# Varying a minibinder against an ESX-1 secretion-associated protein

The target is an ESX-1 secretion-associated protein from Streptomycetaceae.

Target sequence: MDMATPTGTDVDVNITEVEHVATDMVTSAKSTQDALQSLRGVVTALLNPDGGLYLRKTSPQMTQSYDELTTSLDKAMVSIKQFSDTFQVVVSNLRSLDGEDVKPPPAHTT

Starting binder: NSKIEAAVADTYMSLIKAALYKEQIMAGEVGGSASLYKYYKRKARRKIEELEKEDGLSDRVKEAVKEFREVLNLL

Backbone model:
Amino acid sequence: MDMATPTGTDVDVNITEVEHVATDMVTSAKSTQDALQSLRGVVTALLNPDGGLYLRKTSPQMTQSYDELTTSLDKAMVSIKQFSDTFQVVVSNLRSLDGEDVKPPPAHTT
Amino acid sequence: NSKIEAAVADTYMSLIKAALYKEQIMAGEVGGSASLYKYYKRKARRKIEELEKEDGLSDRVKEAVKEFREVLNLL
Repeated sequence: MDMATPTGTDVDVNITEVEHVATDMVTSAKSTQDALQSLRGVVTALLNPDGGLYLRKTSPQMTQSYDELTTSLDKAMVSIKQFSDTFQVVVSNLRSLDGEDVKPPPAHTT
Repeated sequence: NSKIEAAVADTYMSLIKAALYKEQIMAGEVGGSASLYKYYKRKARRKIEELEKEDGLSDRVKEAVKEFREVLNLL
């Protein structure tokens, strides 16, 4: 057989598979970020006075929830820019994503 | 209806948090947590299922719930 299957050599890093996985992760992350931007538009339109879910009762909880949503969305947009800057690190972190066990929820929930 | 408004906001919030934790893991940032990512993804799924069962939602809210489901499927 012409293909060398390593036995006891380095970790048998397949550069092509690693590049393929990293590309898929970047593509998936970009699609997710685009979907979140679209979702922001949909939710903002629903909560506008003309949108059908306008907050007719002034509720401190609803106002605070909207402020938190806006802050979280702005944070997500900043993360999009940071992702392009750290692409090379993505490969080294693939293990954490694939091997992580599910942990209990945090003690604080929103 | 205030209950529907709260459910939409809570679902949106859960999806954003799931996406943020996923991005932190992919970017190698210190705060990345697969457990928190899975927790918020699961919470969003439950809220979406609750909204899908609601009778009498407007077409606009139904379209928003479809978009929530699409985002969930990308996560």

Every structure and binding outcome here is a computer prediction, not a measurement.

## G28->Y + S35->P

Problem: Is the G28->Y + S35->P candidate better, worse or the same as the starting binder?

Solution: About the same, by prediction. The mutations put an aromatic ring in a binder loop and a proline in helix 2. Neither version can be placed reliably on the target, so the start remains the baseline.

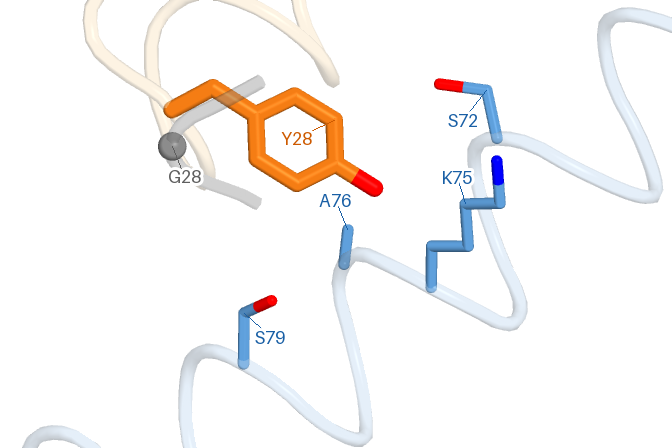
G28->Y near target S72, K75, A76 and S79, with the old binder overlaid on the new pose (old side chain gray, new orange, target residues blue). Each close-up shows one of several predicted models, with close polar atoms joined by dashes; the description keeps to bonds found in a majority of the models.

## A6->L + A9->N

Problem: What's the verdict on A6->L + A9->N?

Solution: Favorable: predicted binding improves, and a well-defined complex appears. On binder helix 1, N9 rests against target M62 and hydrogen-bonds to target Y66, while L6 only grazes M62. Asparagine's amide may help orient the helix in a way alanine cannot, though neither mutation is tested alone. Both enter the baseline.

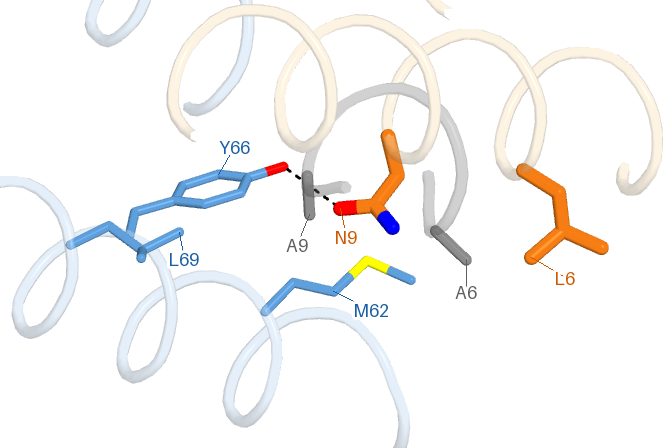
A6->L + A9->N beside target M62, Y66 and L69.

## Y12->N + L20->G

Problem: How is binding affected by Y12->N + L20->G?

Solution: Negatively, in the prediction. On helix 1, binder Y12 lies against target L39, R40, V43 and Y66, and binder L20 meets target S72 and L73. Shrinking both leaves the placement uncertain, probably because so much nonpolar surface disappears. Their separate effects are unknown.

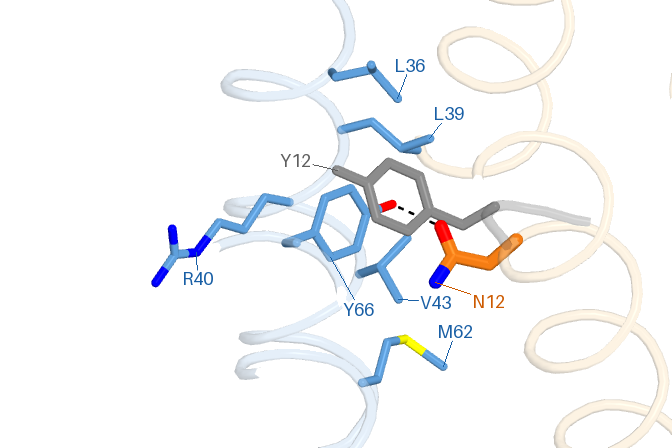
Y12->N among target L36, L39, R40, V43, M62 and Y66.

## I4->V

Problem: Would the binder bind better or worse after I4->V?

Solution: Neither; it is expected to be similar. Binder I4, early in helix 1, just brushes target L53, and the shorter valine keeps no lasting contact. Elsewhere, binder Y12 reaches target L36 and binder R60 hydrogen-bonds to the backbone of target A45, without a net benefit. The baseline keeps I4.

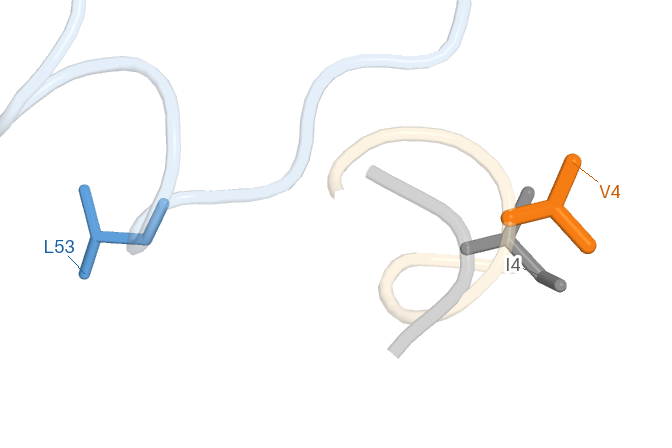
I4->V next to target L53.

## A19->K

Problem: Does A19->K weaken or strengthen association with the target?

Solution: It weakens the modelled association. Binder A19, on helix 1, lightly contacts target T32, L36 and L73. Lysine leaves no dependable binding position, perhaps because a long, charged chain fits poorly in this largely nonpolar space.

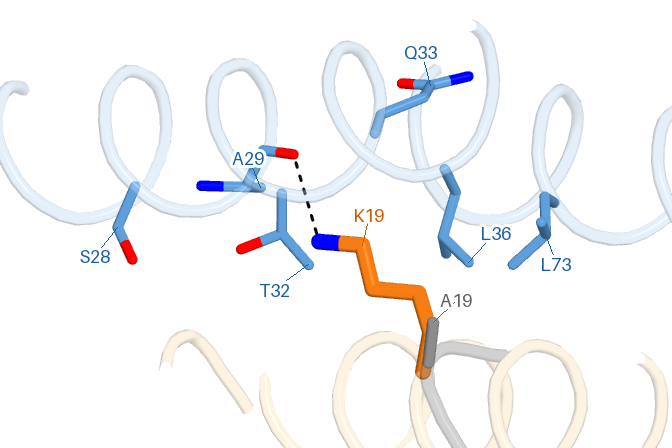
A19->K facing target T32, Q33, L36 and L73.

## M13->G + L74->V

Problem: Does M13->G + L74->V push affinity up or down?

Solution: Down, as computed. Binder M13 on helix 1 covers target S65, Y66 and L69, while binder L74 on helix 3 skims target S31, T32 and A35. The candidate's placement is uncertain. Glycine removes packing and can loosen a helix, but the valine may contribute too.

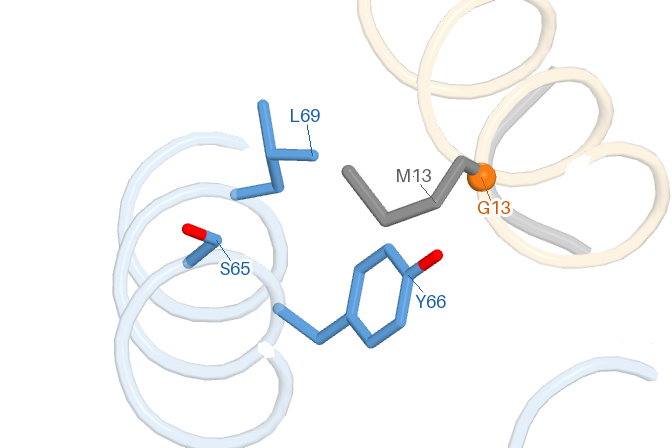
M13->G beside target S65, Y66 and L69.

## M26->K

Problem: Is M26->K better, worse or the same as the baseline?

Solution: Worse for predicted binding. Late in helix 1, binder M26 nestles against target M25 and I80. With lysine, no clear docking emerges. The two side chains are similar in length, so charge on a hydrophobic patch is the likely problem.

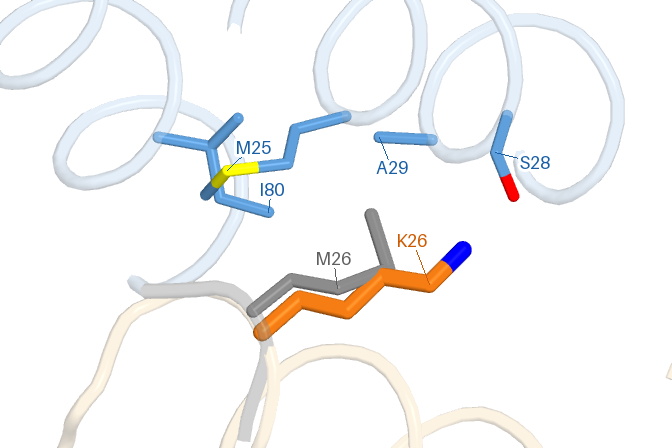
M26->K near target M25, S28, A29 and I80.

## V71->G

Problem: What's the verdict on V71->G?

Solution: Very unfavorable, with much weaker predicted binding. Binder V71 seats helix 3 against target A35 and L36, and with glycine the complex is no longer well defined. The mutation plausibly both leaves a hydrophobic gap and destabilizes the helix.

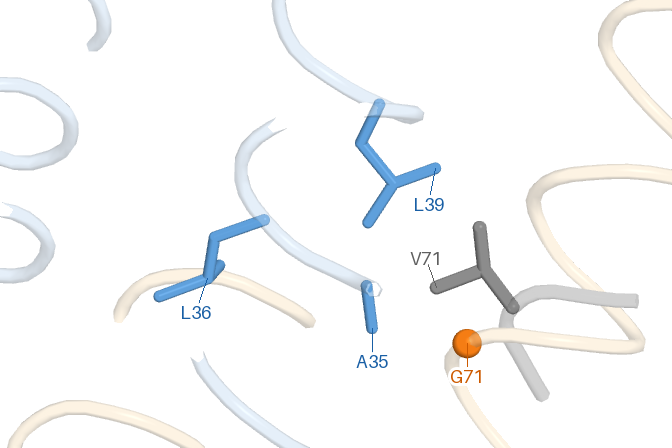
V71->G opposite target A35, L36 and L39.

## Y12->F

Problem: How does Y12->F affect binding?

Solution: Negatively, as modelled. Phenylalanine keeps the ring that binder Y12 sets among target L39, R40, V43 and Y66, yet the placement becomes unreliable. The hydroxyl therefore seems to matter, although these packing contacts do not explain why.

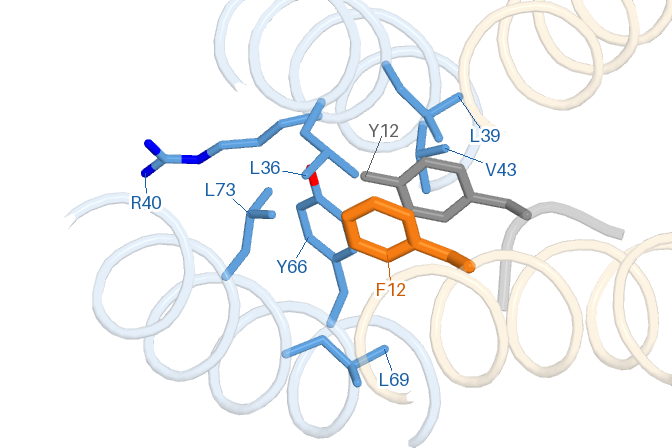
Y12->F among target L36, L39, R40, V43 and Y66.

## E23->A + E67->H

Problem: Would binding be better or worse after E23->A + E67->H?

Solution: Worse, the prediction suggests. Binder E23 on helix 1 touches target A29, Q33 and I80 and hydrogen-bonds to Q33; alanine instead meets only target M77. On helix 3, H67 replaces glutamate's faint contacts with a hydrogen bond to target S38 and packing against V42. Binder V71 and L74 also gain target L39 and S31, respectively. Losing the Q33 bond may outweigh these gains, but the pair does not isolate it.

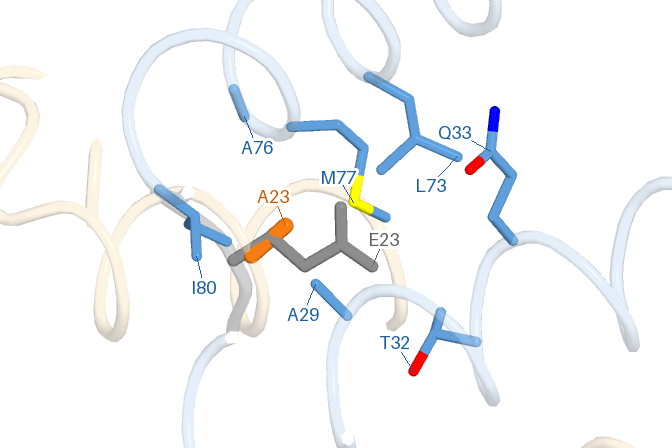
E23->A near target A29, Q33, M77 and I80.

## A27->W

Problem: Does A27->W weaken or strengthen the association?

Solution: It is predicted to weaken it greatly. Binder A27, at the end of helix 1, sits against target S79. Tryptophan yields no credible arrangement, likely because its double ring cannot fit where a methyl group does.

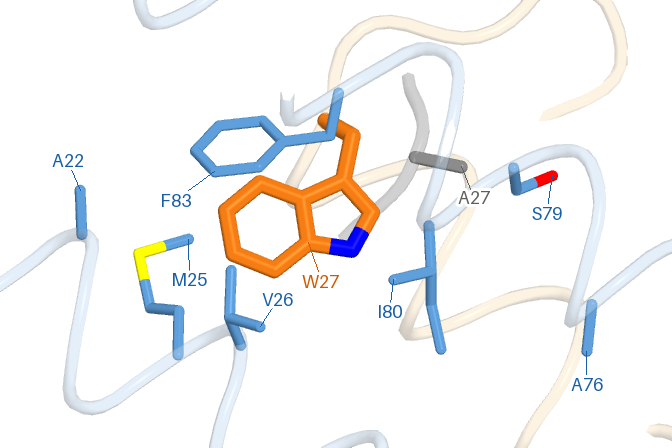
A27->W beside target M25, S79, I80 and F83.

## E5->A

Problem: Does E5->A move affinity up or down?

Solution: Up, by a large predicted margin. Binder E5 on helix 1 lies against target L47, L53, Y54 and L55. Alanine keeps just L53 and L55, while binder I4 settles onto target L53 and binder V71 onto target L39. Removing a charge from greasy surroundings probably saves the cost of stripping away its water and allows a closer fit. A5 joins the baseline.

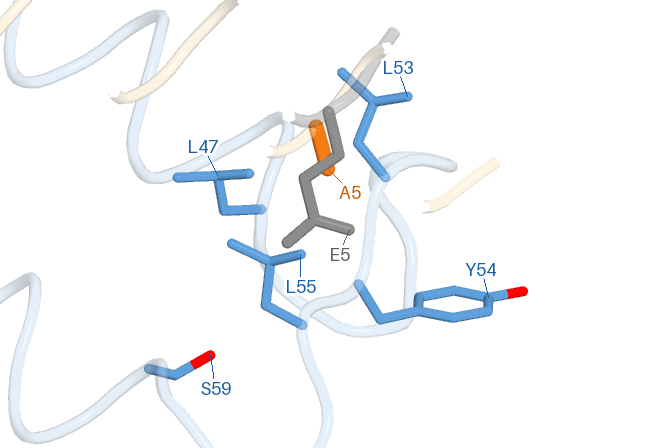
E5->A next to target L47, L53, Y54 and L55.

## I16->G

Problem: Is I16->G better, worse or the same as the baseline?

Solution: Better, by prediction. Midway along helix 1, binder I16 presses on target L36, L69 and L73, which glycine hardly reaches. Binder Y12 gains target L69 but loses a hydrogen bond to the backbone of target L36, and binder K17 loses target L69. Relief of crowding is possible, but the contacts do not readily explain the gain. G16 is carried forward.

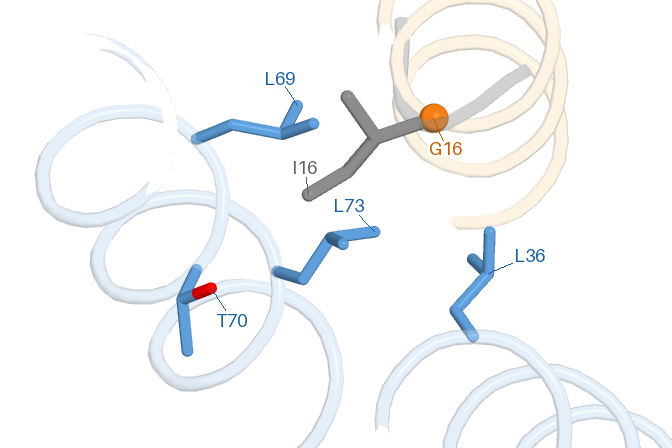
I16->G facing target L36, L69, T70 and L73.

## I4->T

Problem: What's the verdict on I4->T?

Solution: Neutral, with predicted binding about unchanged. Threonine, branched like isoleucine, preserves the contact with target L53. Together with the valine result, this suggests a tolerant binder position. I4 stays.

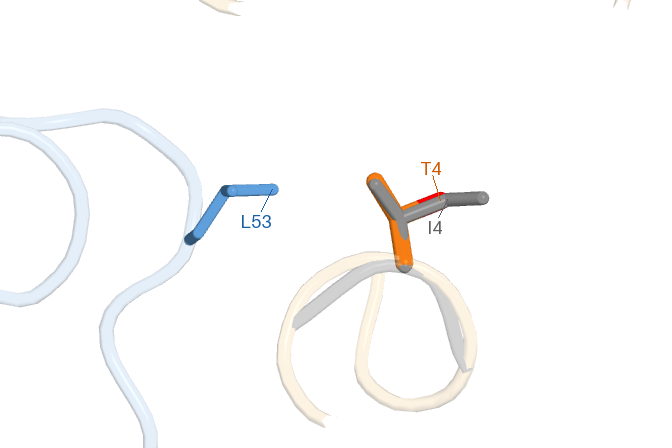
I4->T next to target L53.

## E67->I

Problem: How is binding affected by E67->I?

Solution: Hardly at all, as computed. Binder E67 only grazes target S38, L39 and V42. Isoleucine makes firmer contact with L39, but binder V71 loses its own contact there, so the effects may cancel. The baseline keeps E67.

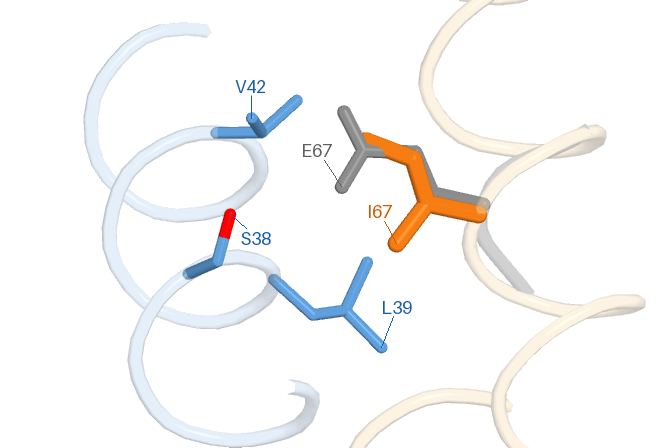
E67->I beside target S38, L39 and V42.

## Y12->V + V61->L

Problem: Would the binder do better or worse with Y12->V + V61->L?

Solution: Far worse, in the prediction. Binder V12 retains target V43 and Y66 but gives up L39, R40 and L69. On helix 3, binder L61 keeps target L53 and loses L46. The missing ring is a plausible cause, though both mutations shed contacts.

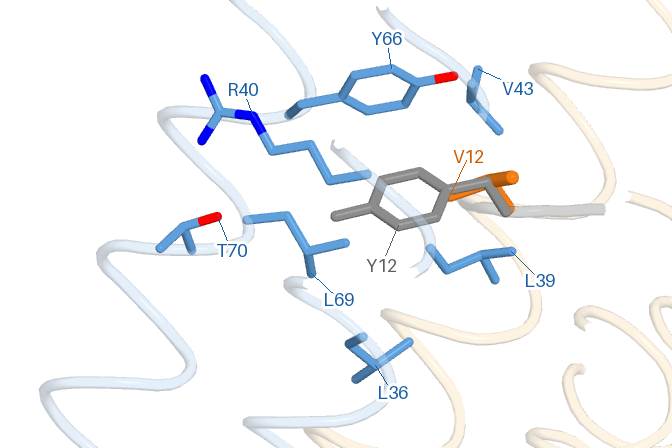
Y12->V among target L39, R40, V43, Y66 and L69.

## N9->Y

Problem: Does N9->Y push affinity up or down?

Solution: Down, as modelled. Binder Y9 still lies against target M62 and Y66, but asparagine's hydrogen bond to Y66 is gone. A well-placed polar group appears to be worth more here than extra bulk, and N9 stays.

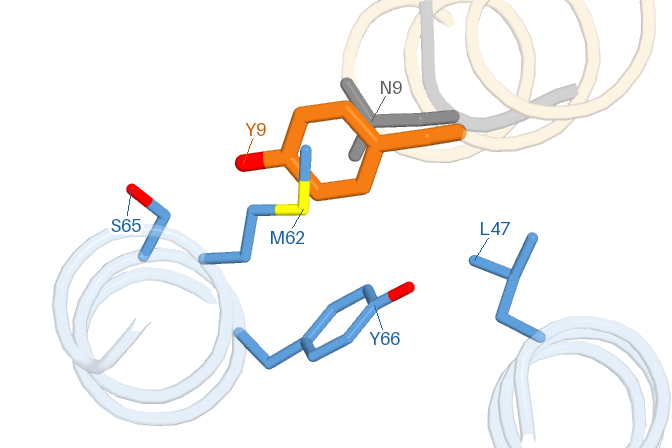
N9->Y near target L47, M62, S65 and Y66.

## What this target wants

The best design carries E5->A + A6->L + A9->N + I16->G and is predicted to bind far better than the start, with a well-defined interface.

Final binder: NSKIALAVNDTYMSLGKAALYKEQIMAGEVGGSASLYKYYKRKARRKIEELEKEDGLSDRVKEAVKEFREVLNLL

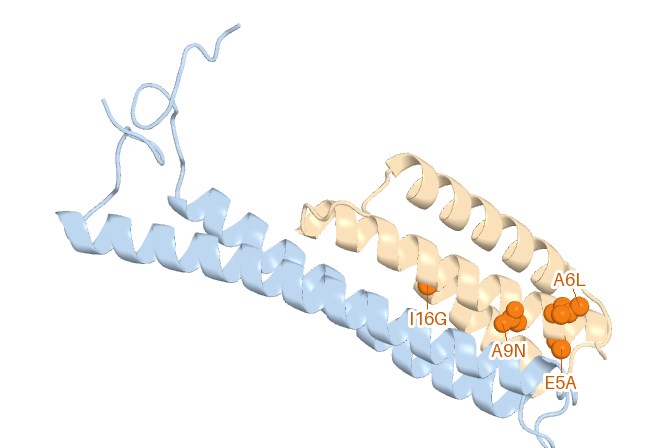
The final complex, with the target pale blue, the binder pale orange and side chains that differ from the start as orange spheres.

The predictions favor a mostly hydrophobic face built from binder helices 1 and 3. Tyrosine is preferred at binder position 12, where it spans target L39, R40, V43, Y66 and L69. Binder M26 and V71 supply nonpolar packing that is costly to replace. Binder M13, L20 and V61 also contact the target but change only in pairs, while the contributions of V8 and F68 are untested.

Polar groups seem most useful where they have partners: binder N9 with target Y66, and probably binder E23 with target Q33. Small residues are favored elsewhere on the binder, with alanine at 5, 19 and 27 and glycine over isoleucine at 16. Positions 4 and 67 tolerate the single mutations tried.

The predictions argue against glutamate at binder position 5, lysine at 19 or 26, large rings at 9 or 27, and glycine at 71. They also disfavor replacing Y12, even with phenylalanine.